# Minibinder design against a Bacteroidales tetratricopeptide repeat protein

Target sequence: MKYTLEIQKLLLQAQNDNLHPREKANLLREAIRIADENEDVQWAVEMRLDLIYELNLLSADAEEIAVFSKILDSYENHKDQINEDDILWKYKWIWSCTFDLPSIPMEQVEAVGEDYKTRILRNGYSLRTYYHRLSVEYTKMREYAKAKECIDKMLAEKMDDLTCEACELNFMLDYYLETGQFEEAYNRAQPLITRQVSCYEANLRAYMKLAYYACKAGKPEIAADMCARAEEALVGREKNEYLLLYLGLFIAYYFMTHPDRGWEYAERCIPWSLNTNMQKKYRFSCDMVEALSYESREEVSLSLPEEFPLYRADGIYSVAALRDYFYKQATQLASLYDTRNGNNGYQERLFNVNLIGNL

Starting binder, 87 residues: MITIEEYLDENLDDDTYPEDTIDELISDEETLQELREKYFDEEELKVDLSIKELKFFVKDQALRELKKSPKFGKKVRKDKREKEGIN

The two are predicted to dock like this:
């Protein structure tokens, strides 16, 4: 069989929407191997770009970076075959990945950002996505003055084909919500809430965040509305690990309102948290530290896999032991990020949620 | 020989995706076979393919051709980015 048809049969199999992203990634890796063996550089780059999409759904940050390094090398050596504009959408994602890996020194993260900036400018794009990424990362670090400065700069830049407006709105909410500006966040969120703008993840994440923060702000009618919208958006996506690992605030919301529903989501997400990236582990762990602080029961019955470090054959778990597990995991991860970032934002976030449990 | 660019010039408007326009084009079996002959070499033409396989392979080649187009390449990239609106 000609290598071309062999690749196309693999790609057709990868079109099956019922396949898990891991299965699609495996098919793409095989297709790429065949293209590499036949020196089909352009096709290998195209399929590597598609592989990065699946790896992103798997939260496989290190592999995304490695695959993109191959793409970038291919472009630099074959500029006559590969349009630089084709790789910039994923380069945006790769820069995000470098922030999420605390083993990458900040100087190198910044160098990637400057290289990205140079390339988007020479392809006629604005700096909107550059400032967007910085605003998100400064918010994660609790560098809120810098985050606001980057938000203002982002909004001054024109939208272009690298812009995801729904993503921008969703991440901007984190800044306003974490700085105590619930009304501002809720007003800015209306295009997401009404689905005037939408994307794969942003609307659902906004509903979940707003349910939690509305509850904390003493606005139970808004919280219930956001919860209902989140539950509706989850229909047909209940097993989507990528979406649900950002569900920790929604779990905390349920522990304040309907703890049994909170445990249903926690039971589902805890196994997935074992194999996700460090950023999601850290955030999920912080959210679980808070969520479990609301549970008054001392023990809970859960069906968790043997791979869970606290696995119990009888399925009866101490809530305090579970909370301690997530606190220790978040502590270790926070230290890694803060050391790399040169601040204490991750440790302070954990400290603040841990205070809830000591009150 | 039919060109994808010529067809899109006549059939693509601002509210449609090039991908959907190609789906309409290849829904005609005569056109599908013409494009098969355009994209497949002599050895590939000998391989038995189902209609589903053939449409997918031809569409894949057509989209790859459009990516190189000065007129349509930007639209193809933009549409793919919109479908991948993650992060």
């Amino acid at each position: 069989m000609k290598y071309t048809l062999e690749i196309q049969k693999l790609l057709l199999q990868a079109q099956n929407d019922n396949l898990h992203p891991r299965e699609k990634a495996n098919l793409l890796r095989e297709a790429i191997r065949i293209a590499d063996e036949n020196e089909d550089v352009q096709w290998a780059v195209e399929m590597r770009l598609d592989l990065i999409y699946e790896l992103n759904l798997l939260s496989a940050d290190a592999e995304e970076i490695a695959v993109f390094s191959k793409i970038l090398d291919s472009y630099e050596n074959h500029k006559d075959q590969i349009n630089e504009d084709d790789i910039l959408w994923k380069y945006k994602w790769i820069w995000s990945c470098t922030f999420d890996l605390p083993s990458i020194p900040m100087e190198q993260v910044e160098a990637v950002g400057e290289d990205y900036k140079t390339r988007i400018l020479r392809n006629g794009y604005s700096l909107r996505t550059y400032y967007h990424r910085l605003s998100v990362e400064y918010t994660k670090m609790r560098e809120y003055a810098k985050a606001k400065e980057c938000i203002d700069k982002m909004l001054a830049e024109k939208m272009d084909d690298l812009t995801c407006e729904a993503c921008e709105l969703n991440f901007m909410l984190d800044y306003y919500l974490e700085t105590g500006q619930f009304e501002e966040a809720y007003n800015r969120a209306q295009p997401l809430i009404t689905r005037q703008v939408s994307c794969y993840e942003a609307n659902l994440r906004a509903y979940m965040k707003l349910a939690y923060y509305a509850c904390k702000a003493g606005k139970p009618e808004i919280a219930a509305d956001m919860c209902a919208r989140a539950e509706e958006a989850l229909v047909g996506r209940e097993k989507n690990e990528y979406l649900l690992l950002y569900l920790g605030l929604f779990i905390a919301y349920y522990f304040m309102t309907h703890p049994d529903r909170g445990w249903e989501y926690a039971e589902r997400c805890i196994p997935w948290s074992l194999n996700t990236n460090m950023q999601k582990k850290y955030r999920f762990s912080c959210d679980m530290v808070e969520a479990l602080s609301y549970e008054s029961r001392e023990e809970v019955s859960l069906s968790l896999p043997e791979e869970f470090p606290l696995y119990r054959a009888d399925g009866i778990y101490s809530v305090a032991a579970l909370r301690d597990y997530f606190y220790k995991q978040a502590t270790q991860l926070a230290s890694l990020y803060d050391t790399r970032n040169g601040n204490n934002g991750y440790q302070e976030r954990l400290f603040n949620v841990n205070l809830i449990g000591n009150l | 020989m039919i060109t994808i660019e010529e067809y899109l010039d006549e059939n693509l408007d601002d509210d449609t995706y090039p991908e959907d326009t190609i789906d309409e084009l290849i829904s005609d079996e005569e056109t599908l076979q013409e494009l098969r002959e355009k994209y497949f070499d002599e050895e590939e033409l000998k391989v038995d393919l189902s209609i589903k396989e053939l449409k997918f392979f031809v569409k894949d080649q057509a989209l790859r051709e459009l990516k190189k187009s000065p007129k349509f390449g930007k639209k193809v990239r933009k549409d793919k980015r919109e479908k991948e609106g993650i992060n």

The site on this tetratricopeptide repeat protein is mostly helical. Binder helices 4 and 5 meet the target's N-terminal helix around Leu5, Leu11 and Leu12. Binder helix 6 faces acidic target residues, including Asp85 and Asp86, and the binder's C-terminal tail lies by target Tyr53 and Trp93.

All structures and binding effects here come from computation, not experiment. Each trial modifies the current lead, initially the starting binder.

## The target's N-terminal helix and the binder's tail

Trial 1 makes the binder replacements E44L and E53Y. Glu44 touches target Lys2 and Leu5 and hydrogen-bonds to Thr4, while Glu53 rests on target Leu12. The resulting interface is predicted to be far less stable. Leu44 keeps only Leu5, the new tyrosine stays on Leu12, and binder Phe57 loses target Lys9. Leucine's inability to hydrogen-bond to Thr4 may contribute, though neither replacement is tested alone.

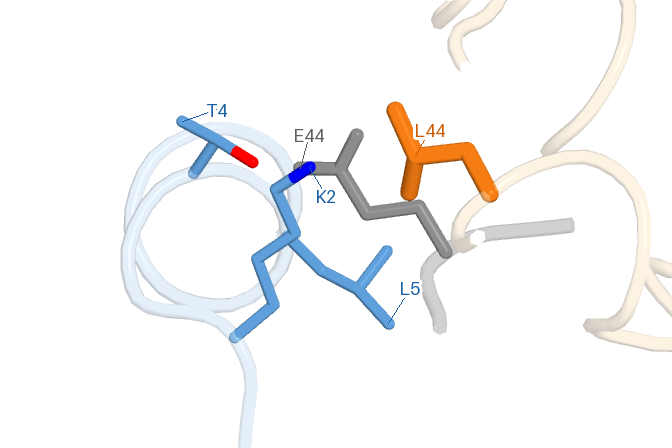
E44L with target Lys2, Thr4 and Leu5, showing the old side chain in gray, the new in orange and target residues in blue. The close-ups each come from a single predicted structure, whose polar contacts are dashed; the discussion ignores those that don't recur across predictions.

Trial 2 combines E43D, K67S and N87F. Glu43 has no steady contact, Lys67 grazes target Glu46, and Asn87 makes a backbone hydrogen bond to target Glu201. Predicted binding is down. Phe87 lies against target Tyr53, Leu57 and Trp93, but the Glu201 bond disappears, as does binder Glu44's bond to target Thr4. Asp43 and Ser67 hardly engage. The lost bonds may outweigh the added packing.

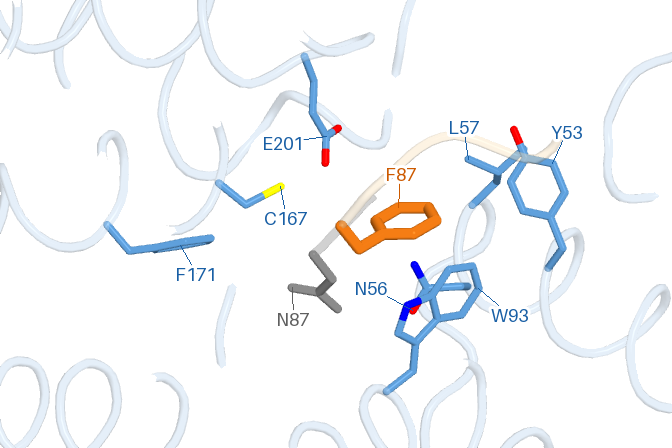
N87F among target Tyr53, Leu57, Trp93 and Glu201.

Trial 3 pairs I86R with N87Y. Ile86 contacts target Tyr53, Trp93 and Tyr200, beside Asn87's bond to Glu201. In this variant, interaction with the target is expected to be favoured, and it becomes the current lead. Arg86 keeps Tyr53 and Trp93, reaches target Tyr242 and forms a salt bridge with Glu201. Tyr87 sits against target Asn56, Trp93 and Ser96, hydrogen-bonding to Asn56 and, through the backbone, Lys92. Both plausibly suit a surface mixing aromatic and polar groups.

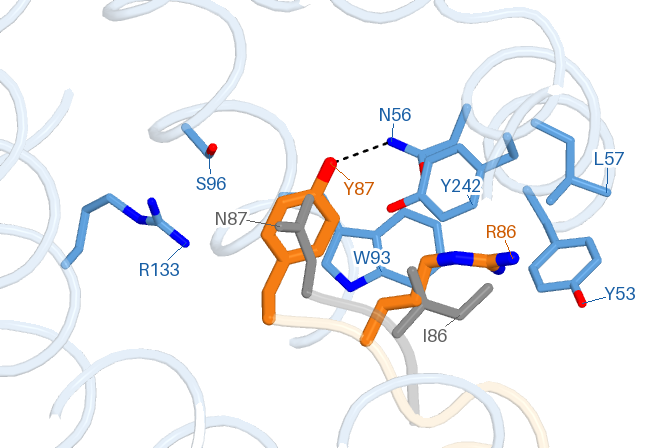
I86R and N87Y with target Tyr53, Asn56, Trp93, Ser96 and Tyr242.

## The leucine patch and the tail's tip

Trial 4 introduces F56L and R64N in helix 5. Phe56 covers target Leu11, Leu12 and Gln15, while Arg64 lies on target Trp43 and pairs with Glu46. The modelled interface is much less stable. Leu56 reaches only Leu12, Asn64 just brushes Glu46, and binder Asp60 loses its hydrogen bond to target Gln8. Both new side chains seem too short to retain the old contacts.

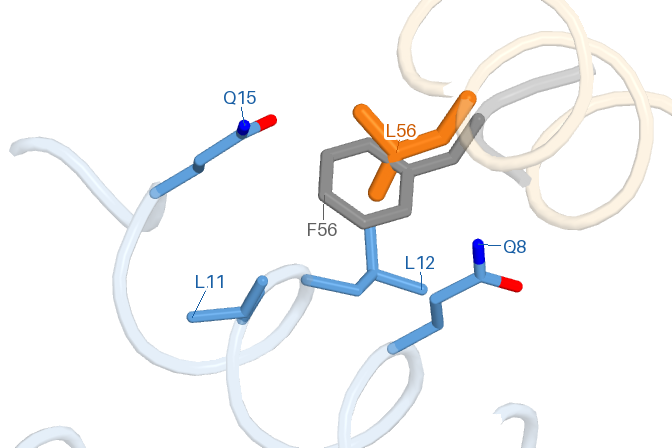
F56L opposite target Gln8, Leu11, Leu12 and Gln15.

Trial 5 makes E53M and F56T, replacing residues that share target Leu12. The computed call is that binding is sharply down. Met53 shifts to target Leu5 and Lys9, binder Phe57 loses Leu5, and Thr56 only skims the surface. A small polar residue probably leaves the leucine patch poorly covered.

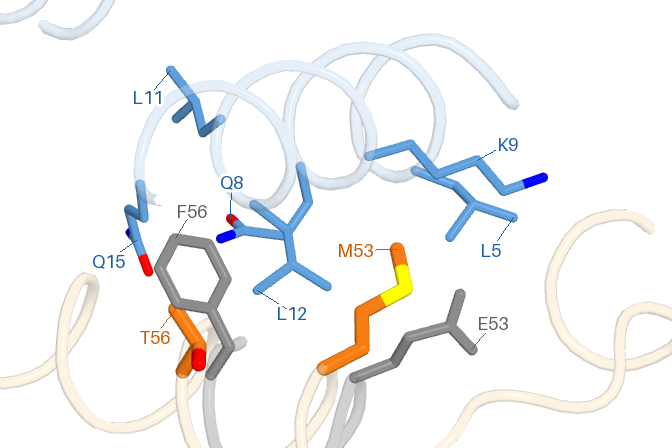
F56T and E53M along target Leu5, Lys9, Leu11, Leu12 and Gln15.

Trial 6 combines F56M, K68R and K74Y. Phe56 spans the patch, whereas the lysines merely graze target Gln42 and Asp161, respectively. Interaction is predicted to be disfavoured. Met56 retains Leu11, Leu12 and Gln15, Arg68 remains peripheral, and Tyr74 finds no steady partner. Binder Arg86 also loses its packing against target Glu201. Flexible methionine may fit less snugly than a ring, although the contacts do not settle the cause.

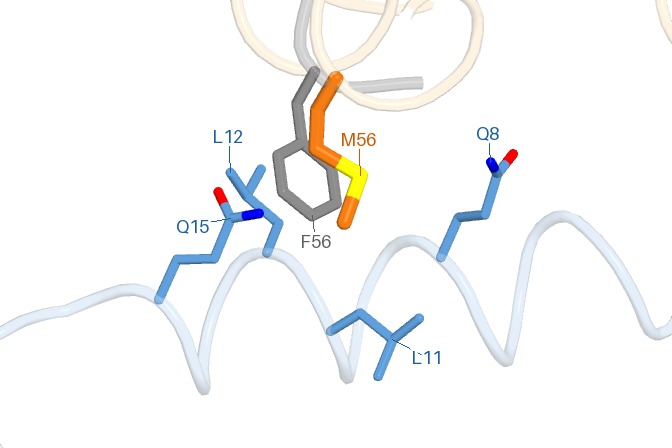
F56M beside target Leu11, Leu12 and Gln15.

Trial 7 joins E37K, at a position without steady contact, to Y87F, which removes the hydroxyl of the tyrosine bonded to target Asn56. The modelled interface is about as stable as before, so the current lead stays. Lys37 finds no partner, and Phe87 rests on target Lys92 and Trp93. The Asn56 bond appears dispensable.

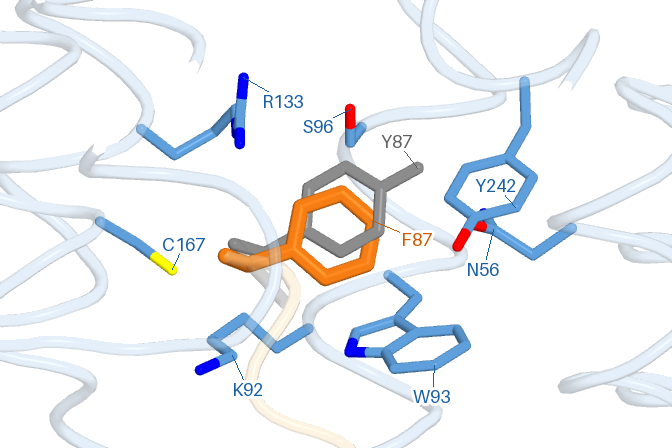
Y87F with target Asn56, Lys92, Trp93 and Ser96.

Trial 8 pairs F56L, on the leucine patch, with K67H, where lysine brushes target Glu46. Predicted binding falls steeply. His67 meets target Asp86, but Leu56 again holds only Leu12. Binder Glu53, Asp60 and Glu84 lose contacts with target Leu12, Gln8 and Trp93, respectively. The parallel with trial 4 points to reduced coverage at position 56, without isolating it.

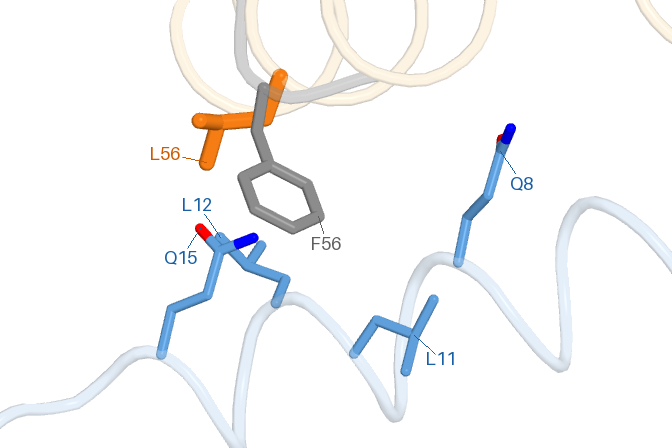
F56L facing target Gln8, Leu11, Leu12 and Gln15.

## Target Gln8, Trp43 and the acidic patch

Trial 9 makes D60H, Q61N and E82K. Asp60 hydrogen-bonds to target Gln8, Gln61 grazes target Thr4, and Glu82 has no steady contact. Interaction is expected to be favoured, and this variant becomes the current lead. His60 nestles against target Gln8, Leu11 and Trp43, hydrogen-bonding to Trp43, while Asn61 takes over the Gln8 bond. Lys82 stays unengaged, and binder Arg86 loses a backbone bond to target Trp93. Broader contact from helix 5 may explain the gain.

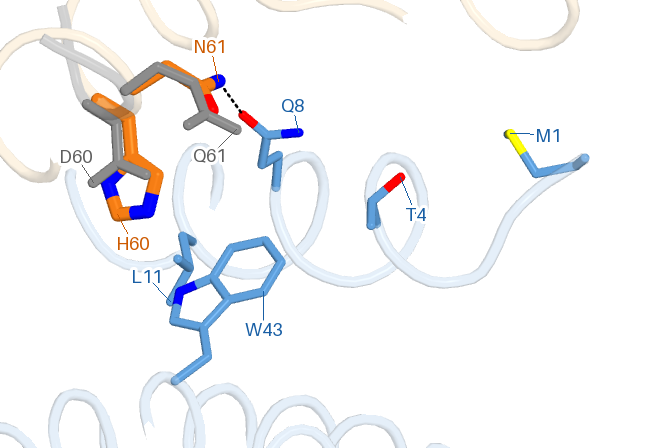
D60H and Q61N with target Thr4, Gln8, Leu11 and Trp43.

Trial 10 introduces R64Y and R77Y. Arg64 contacts target Trp43 and Glu46, and Arg77 forms salt bridges with target Asp85 and Asp86. The interface is predicted to be far less stable. Tyr64 hydrogen-bonds to target Gln42, while Tyr77 bonds to Glu46 and touches Asp86. Binder Asn61 and Arg81 lose hydrogen bonds. Neutral rings probably serve this acidic surface poorly, despite new salt bridges from binder Lys67 and Lys78.

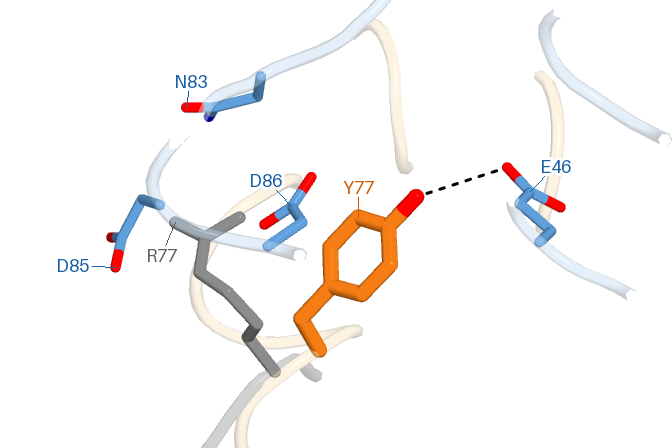
R77Y near target Glu46, Asn83, Asp85 and Asp86.

## The tail and helix 5

Trial 11 combines K67L and Y87N. Lys67 skims target Glu46, and Tyr87 lies against target Asn56, Trp93 and Ser96. Computed binding is essentially flat, and the current lead stays. Leu67 meets target Asp86, Asn87 makes only glancing contacts, and binder Arg86 trades its Glu201 salt bridge for packing on target Tyr53. Neither that bridge nor the terminal ring seems essential, though the new contacts may compensate.

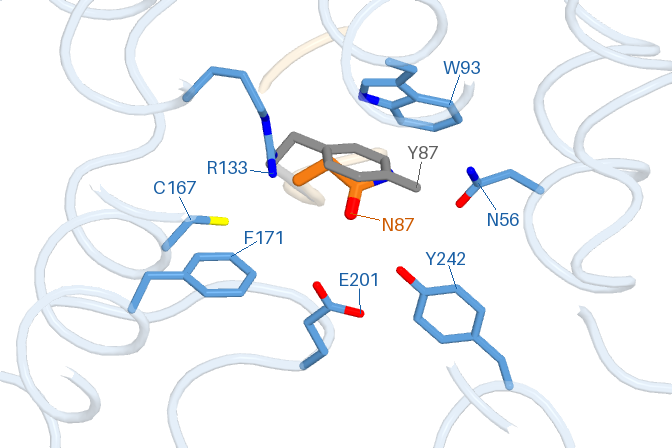
Y87N among target Asn56, Trp93, Arg133, Cys167 and Glu201.

Trial 12 makes H60N and Y87S, replacing rings that touch target Trp43 and Trp93, respectively. Interaction is predicted to be largely unaffected, and neither replacement is kept. Asn60 bonds to target Gln8 in place of binder Asn61, and Ser87 touches target Cys167. New backbone bonds, from binder Phe57 to Gln8 and binder Arg86 to target Lys92, may offset the lost packing.

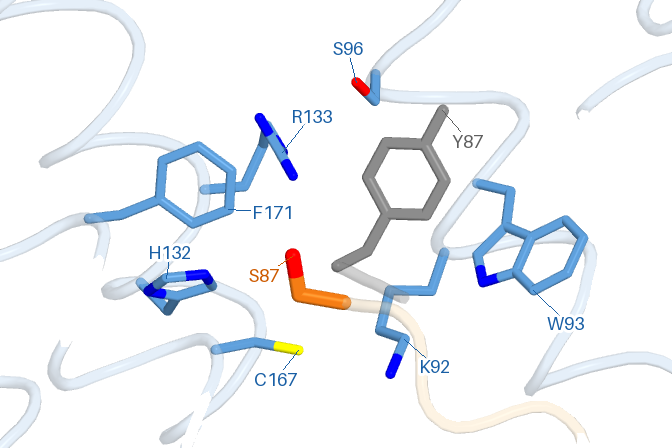
Y87S with target Lys92, Trp93, Ser96 and Cys167.

Trial 13 pairs F56Y, over the leucine patch, with K67V, replacing the lysine near target Glu46. The modelled interface is less stable. Tyr56 keeps phenylalanine's partners, Val67 grazes target Asp86, and binder His60 loses its packing on target Trp43. The added hydroxyl may be awkward on this largely nonpolar patch, although valine could also contribute.

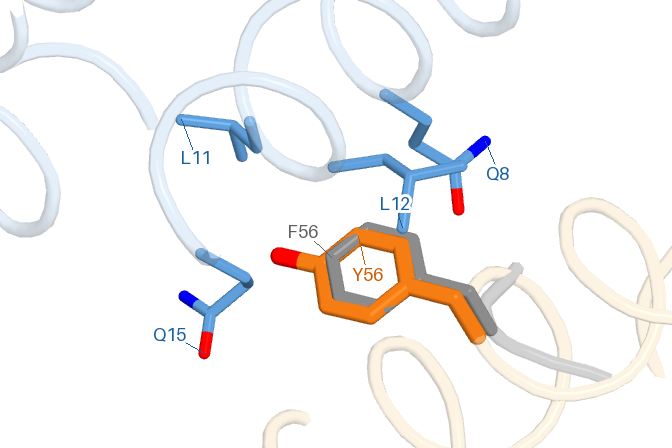
F56Y against target Gln8, Leu11, Leu12 and Gln15.

## The whole interface

The best design overall comes from trial 9 and carries D60H, Q61N, E82K, I86R and N87Y. It is predicted to bind better than the start, with a confidently modelled interface.

Final sequence: MITIEEYLDENLDDDTYPEDTIDELISDEETLQELREKYFDEEELKVDLSIKELKFFVKHNALRELKKSPKFGKKVRKDKRKKEGRY

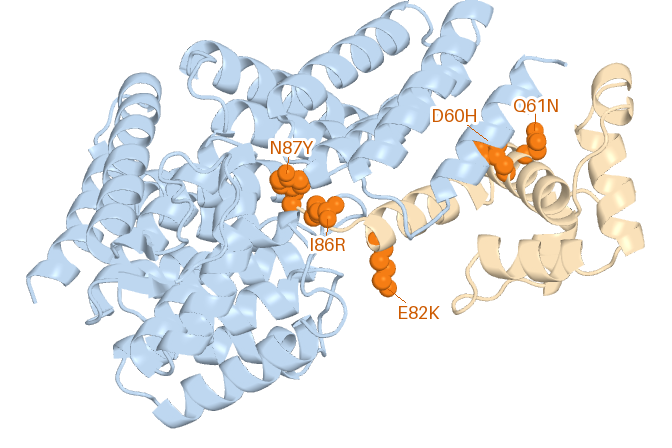
The final complex, with the target pale blue, the binder pale orange and side chains that differ from the start as orange spheres.

The predictions favour phenylalanine at binder position 56, covering target Leu11, Leu12 and Gln15, with binder Phe57 alongside on target Leu5. They also favour retaining binder Glu44 by target Thr4, and binder Arg64 and Arg77 against the target's carboxylates. Neutral hydrogen-bonding residues suit binder positions 60 and 61 near target Gln8. In the tail, arginine at 86 plausibly suits target Trp93 and Glu201, and with it present, position 87 tolerates aromatic or small polar residues.

Since replacements always come in groups, these preferences are inferences. The changes they argue against are smaller, more flexible or more polar side chains at 56, hydrophobic replacement of the glutamates at 44 and 53 together, and removal of the positive charges at 64 and 77.